# Reading a minibinder interface on a DUF5615 protein

A phenylalanine on a strand of the target, a bacterial DUF5615 domain-containing protein, lay at the heart of this binding site, offering both an aromatic ring and backbone hydrogen bonds. The binder was a 74-residue minibinder.

Target sequence: MLTIKEAGMLGATDTDHIALAKKEGRVIFTQDVDFLRLHAKGTEHCGIVYAQQQTPIGEIIRCLTLLHQILDYNDMQNHIEFL

Starting binder: QSSDSSSEELRKAIKDFEKAVKEYKKAVKKGEADEETMQRVVDGFLRVLEALLGGKWPPIIMANPENFLRNVAQ

That residue, target F29, paired with the binder's short strand (residues 61–63), while the binder's helices covered target I57, I60, I61 and L64. All structures and binding outcomes here were computed, and none was tested experimentally. Each design added substitutions to the baseline, the best binder up to that point, and was compared with it.

## Design 1: V48E and P59Q

Binder V48, in helix 2, grazed target I61, and the backbone of loop residue P59 hydrogen-bonded to target R26. The pair was predicted to be strongly deleterious and was discarded. No reliable binding arrangement emerged. A charge near a hydrophobic surface or a loosened loop could have been responsible.

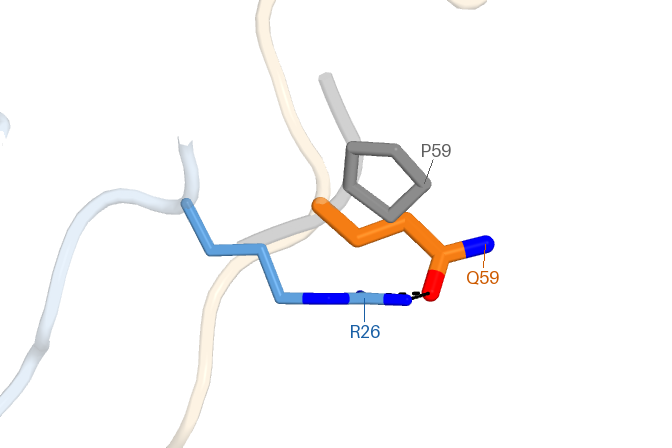
P59Q near target R26, with the old side chain gray, the new one orange and target residues blue, as in the other close-ups. Here and below, any dashes link polar atoms that lie close in one sampled model; the text counts only contacts that most of the models share.

## Design 2: I61V and F68V

Binder I61 paired with the backbone of target V27 and F29 and lay against target L20, R26 and I28. Binder F68, in helix 3, touched target F29 and I57. Shrinking both was predicted to be severely deleterious, so the baseline stayed. The complex could not be modelled with confidence, perhaps because the valines left hydrophobic space unfilled.

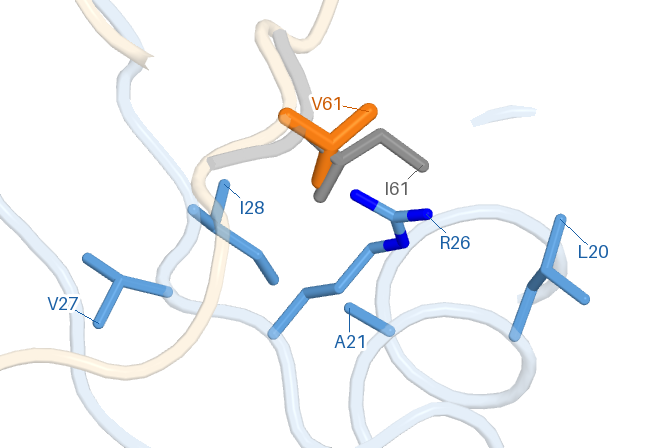
I61V beside target L20, R26, V27 and I28.

## Design 3: V48F and F68N

These substitutions revisited binder V48, at the fringe of target I61, and binder F68, against target F29 and I57. They too were predicted to be highly deleterious and were dropped. The binder's placement was again uncertain. Asparagine is a poor match for a nonpolar patch, although a bulky F48 may also have interfered.

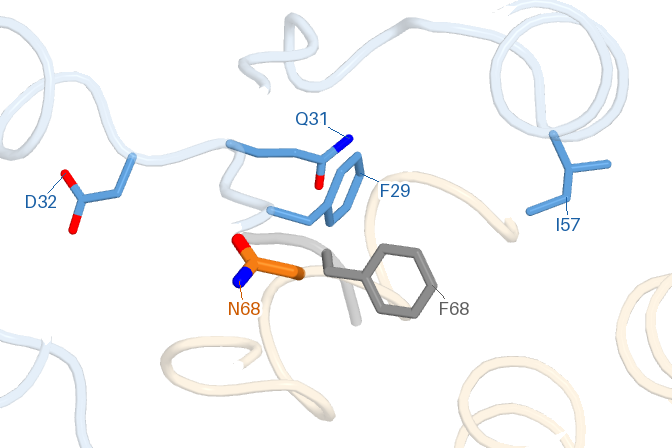
F68N among target F29, Q31, D32 and I57.

## Design 4: L49F and N71Y

Binder L49, in helix 2, rested on target L64. Binder N71, in helix 3, hydrogen-bonded to target Q31 and the T55 backbone. The predicted effect was strongly deleterious, leaving the starting sequence as baseline. No dependable complex was obtained; either ring might have crowded the interface, and tyrosine probably could not reproduce the asparagine's bonds.

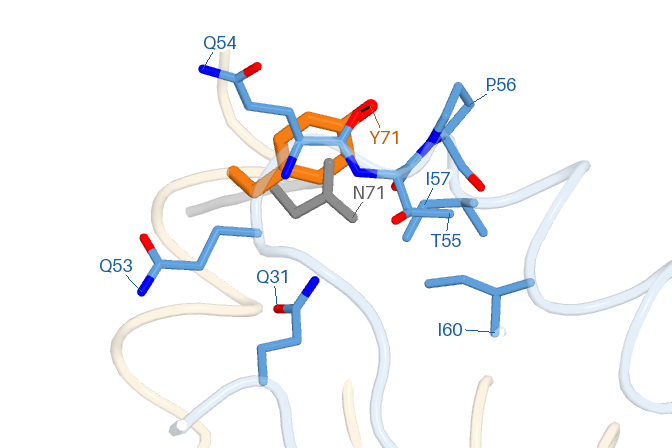
N71Y near target Q31, Q53, T55 and I57.

## Design 5: I60V and N64G

These loop positions flanked the binder's strand. Binder I60 touched target V27 and F29, while binder N64 hydrogen-bonded to target D32 and touched F35. The combination was predicted to be beneficial and became the baseline.

V60 kept the F29 contact and made a backbone hydrogen bond to target R26, and the G64 backbone bonded to target H17. Binder N67 gained contact with target D32 and traded a bond to Q31 for one to Q53. Smaller residues may have let the strand settle, though their contributions could not be separated.

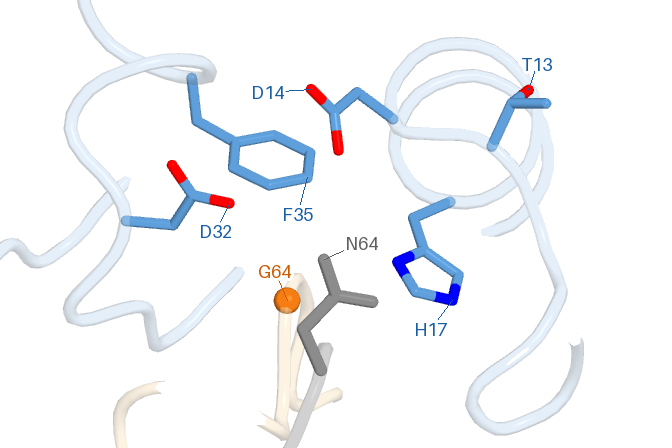
N64G near target H17, D32 and F35.

## Design 6: E8R and A63L

Binder E8, in helix 1, had no lasting contact with the target. Binder A63 touched target H17 and F35, and its backbone bonded to target F29 and T30. This pair, predicted to be beneficial, was carried forward.

L63 preserved those interactions and also reached target I28, while R8 remained uninvolved. Binder I61 lost target L20, and G64 lost its bond to target H17. Leucine plausibly filled hydrophobic space that alanine left open, but it was not tested alone.

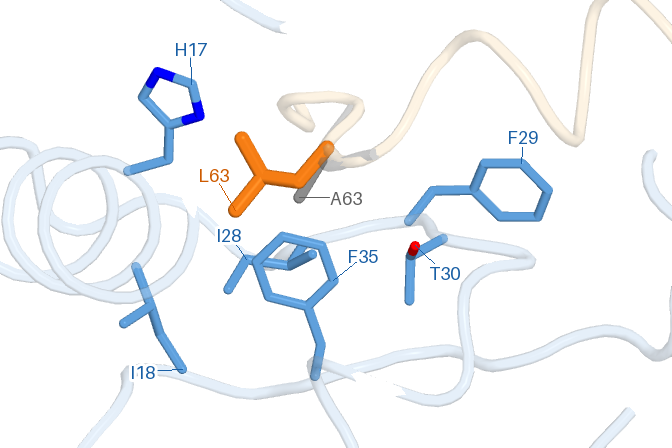
A63L among target H17, I18, I28, F29 and F35.

## Design 7: E35L and N67I

Binder E35, in helix 2, lay against target K5. Binder N67, in helix 3, touched target Q31 and D32 and hydrogen-bonded to Q53. Replacing both was predicted to be deleterious, and design 6 remained the baseline.

L35 only brushed K5. I67 kept its neighbors without the hydrogen bonds, and binder V60 lost its bond to target R26. These polar surroundings probably suited the original residues better.

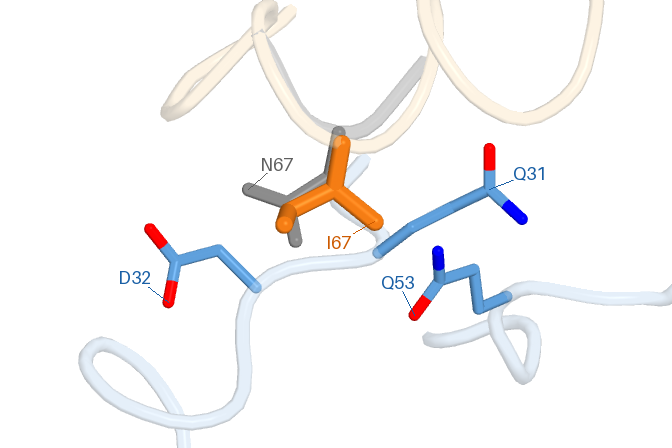
N67I beside target Q31, D32 and Q53.

## Design 8: Q39R and I61T

Binder Q39, in helix 2, hydrogen-bonded to the backbone of target I4. Binder I61 touched target R26 and I28 from the paired strand. The result was predicted to be neutral, and neither substitution was kept.

R39 lost hold of the target, but T61 retained the pairing and both contacts, perhaps because β-branched threonine suits strands. Binder V60 lost its bond to target R26, while binder P58, V60 and L63 gained target G25, V27 and I18, respectively.

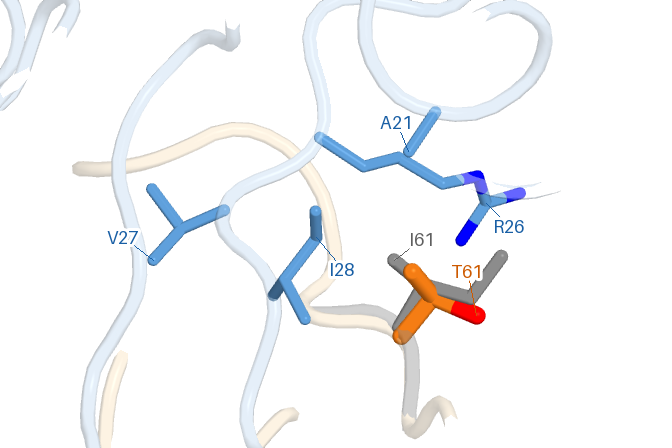
I61T beside target R26, V27 and I28.

## Design 9: K56H and P59D

Binder loop residue K56 formed a salt bridge with target D72, touched H68 and bonded to its backbone. Binder P59 bonded to target R26. Changing them was predicted to be markedly deleterious, so the baseline held.

H56 merely touched H68, and D59 made only glancing contact with target R26 and V27. Binder W57 lost target Y73, and V60 lost target F29. Removing the lysine's charge and the proline's rigidity may have unsettled the whole loop.

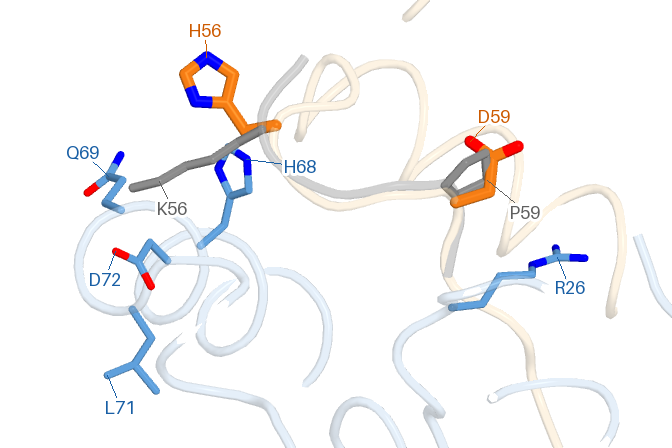
K56H and P59D near target R26, H68 and D72.

## Design 10: L53I and P65L

Binder L53, in helix 2, touched target H68, and binder P65, at the start of helix 3, touched target I4 and A7. The design was predicted to be strongly deleterious and was set aside.

I53 kept H68, but L65 disengaged. Although binder L52 gained target T65, binder F45 and L49 lost target I61 and L64, and V60 lost its bond to target R26. Proline often suits a helix's first turn and isoleucine favors helices less than leucine, so either change could have disturbed the packing.

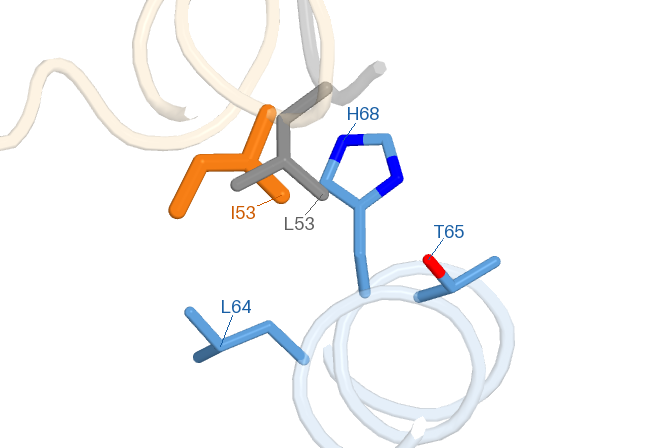
L53I near target L64, T65 and H68.

## Design 11: E35K and N71G

Binder E35 touched target K5, and binder N71 bonded to target Q31 and the T55 backbone. These substitutions were predicted to be deleterious and were not retained.

K35 left the target, possibly repelled by K5. G71 lost both bonds and only skimmed target Q53. Binder N67 rearranged its contacts, and F68 lost target F29, suggesting that N71 had helped position helix 3.

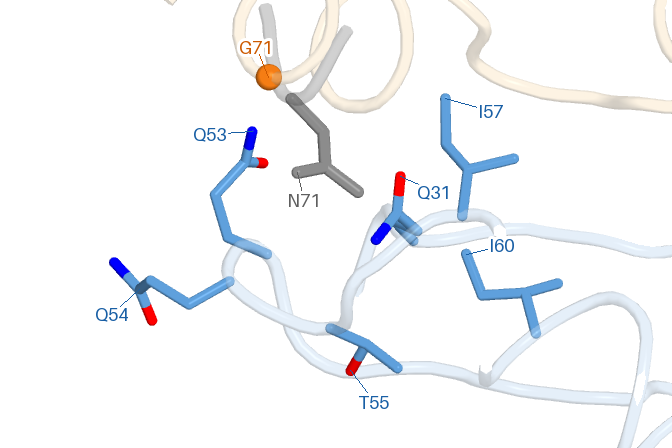
N71G near target Q31, Q53 and T55.

## Design 12: E35D and M38F

Both positions lay in binder helix 2, with E35 against target K5 and M38 grazing target I4. A large deleterious effect was predicted, and the baseline was unchanged.

Neither new residue held a target contact. Despite gains elsewhere, binder F45 lost target I61, and binder P59 and V60 lost their bonds to target R26. Aspartate kept the charge, so glutamate's length may have mattered, though the added ring could equally have disrupted the helix's fit.

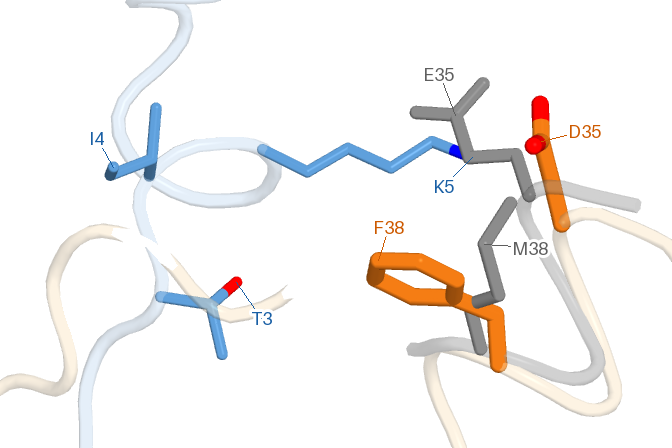
E35D and M38F near target T3, I4 and K5.

## Design 13: P59M and E66A

Binder P59 bonded through its backbone to target R26, whereas binder E66, in helix 3, had no persistent partner on the target. The pair was predicted to be very deleterious and was rejected.

The binder shifted. M59 reached target L2, V27, F29 and L64, and binder P58 paired with target V27, but binder V60 lost target F29 and its bond to R26. Like the other designs replacing P59, this one suggested that proline set the loop's shape.

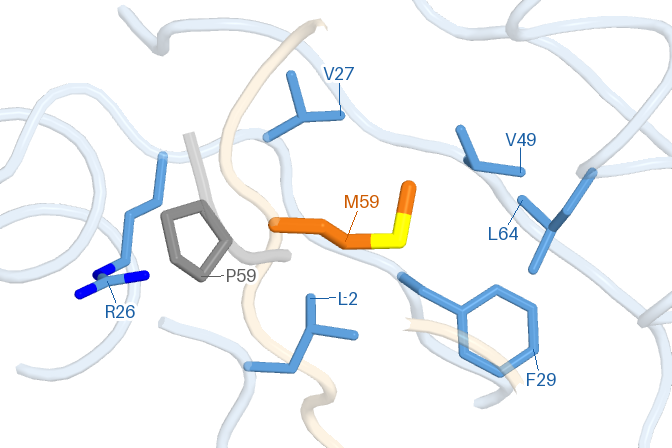
P59M among target L2, R26, V27, F29 and L64.

## Design 14: S6R and E50N

Neither binder S6, in helix 1, nor binder E50, in helix 2, regularly touched the target. Their replacement was predicted to be beneficial, making this the new baseline.

R6 and N50 also stayed clear of the target. Binder P58, V60 and L63 gained target G25, V27 and I18, while W57 lost target L67. The same gains had appeared in the neutral design 8, so the contacts did not readily explain the improvement.

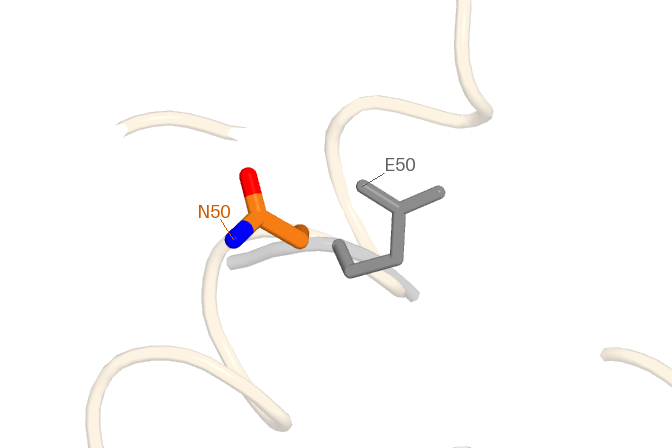
E50N, with no target residue close enough to be drawn.

## Design 15: V28A and G55P

Binder V28, in helix 1, and G55, in the loop after helix 2, made no consistent target contacts. The substitutions were predicted to be neutral and were not adopted. Neither new residue engaged the target, which may explain the tolerance, though binder K56 gained a bond to the target's L71 backbone.

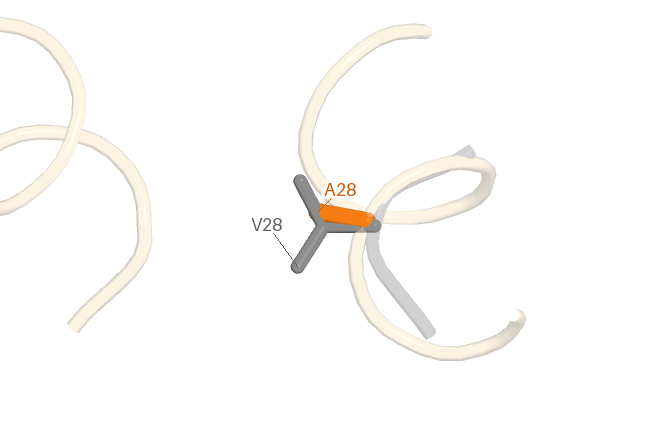
V28A, with no target residue near enough to show.

## Design 16: K12R and I61T

Binder K12, in helix 1, did not engage the target, while binder I61 touched target L2, R26 and I28 from the paired strand. The predicted outcome was neutral, so the baseline stood.

R12 stayed out of contact. T61 kept the pairing, R26 and I28 but not L2, and binder V60 lost target F29. Threonine's repeated tolerance suggested that F68V, more than I61V, had undermined design 2.

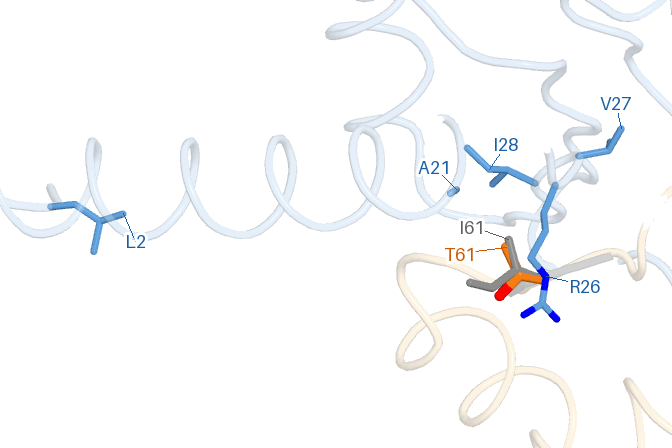
I61T near target L2, R26, V27 and I28.

## What this target wants from a binder

Design 14 was the best overall, carrying S6R, E8R, E50N, I60V, A63L and N64G. Its interface was modelled confidently and predicted to be far better than the starting one.

Final binder: QSSDSRSRELRKAIKDFEKAVKEYKKAVKKGEADEETMQRVVDGFLRVLNALLGGKWPPVIMLGPENFLRNVAQ

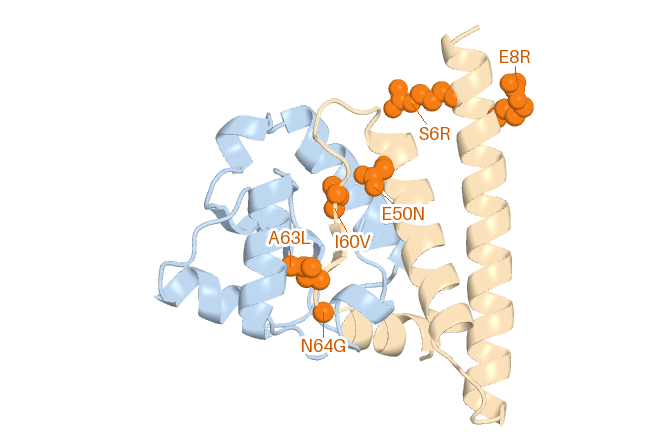
The final complex, with the target pale blue, the binder pale orange and side chains differing from the start as orange spheres.

The predictions favored a binder strand paired with target V27 and F29, with isoleucine or threonine at 61 and leucine at 63 reaching target I28 and F35. The best design flanked it with valine at 60 and glycine at 64. Hydrophobic binder residues carried much of the rest: F45 and F68 against target F29 and I57, L49 against target L64, and L53 and W57 around target H68.

At the polar edges, the predictions favored asparagines at binder 67 and 71, facing target Q31 and Q53, glutamate at 35 beside target K5, and lysine at 56 near target H68 and D72. Because substitutions came in pairs, these preferences remain inferences. The computed results argued against replacing binder P59 or P65, shrinking F68, stripping hydrogen-bonding groups from helix 3, or adding aromatic bulk at binder 38, 48, 49 or 71.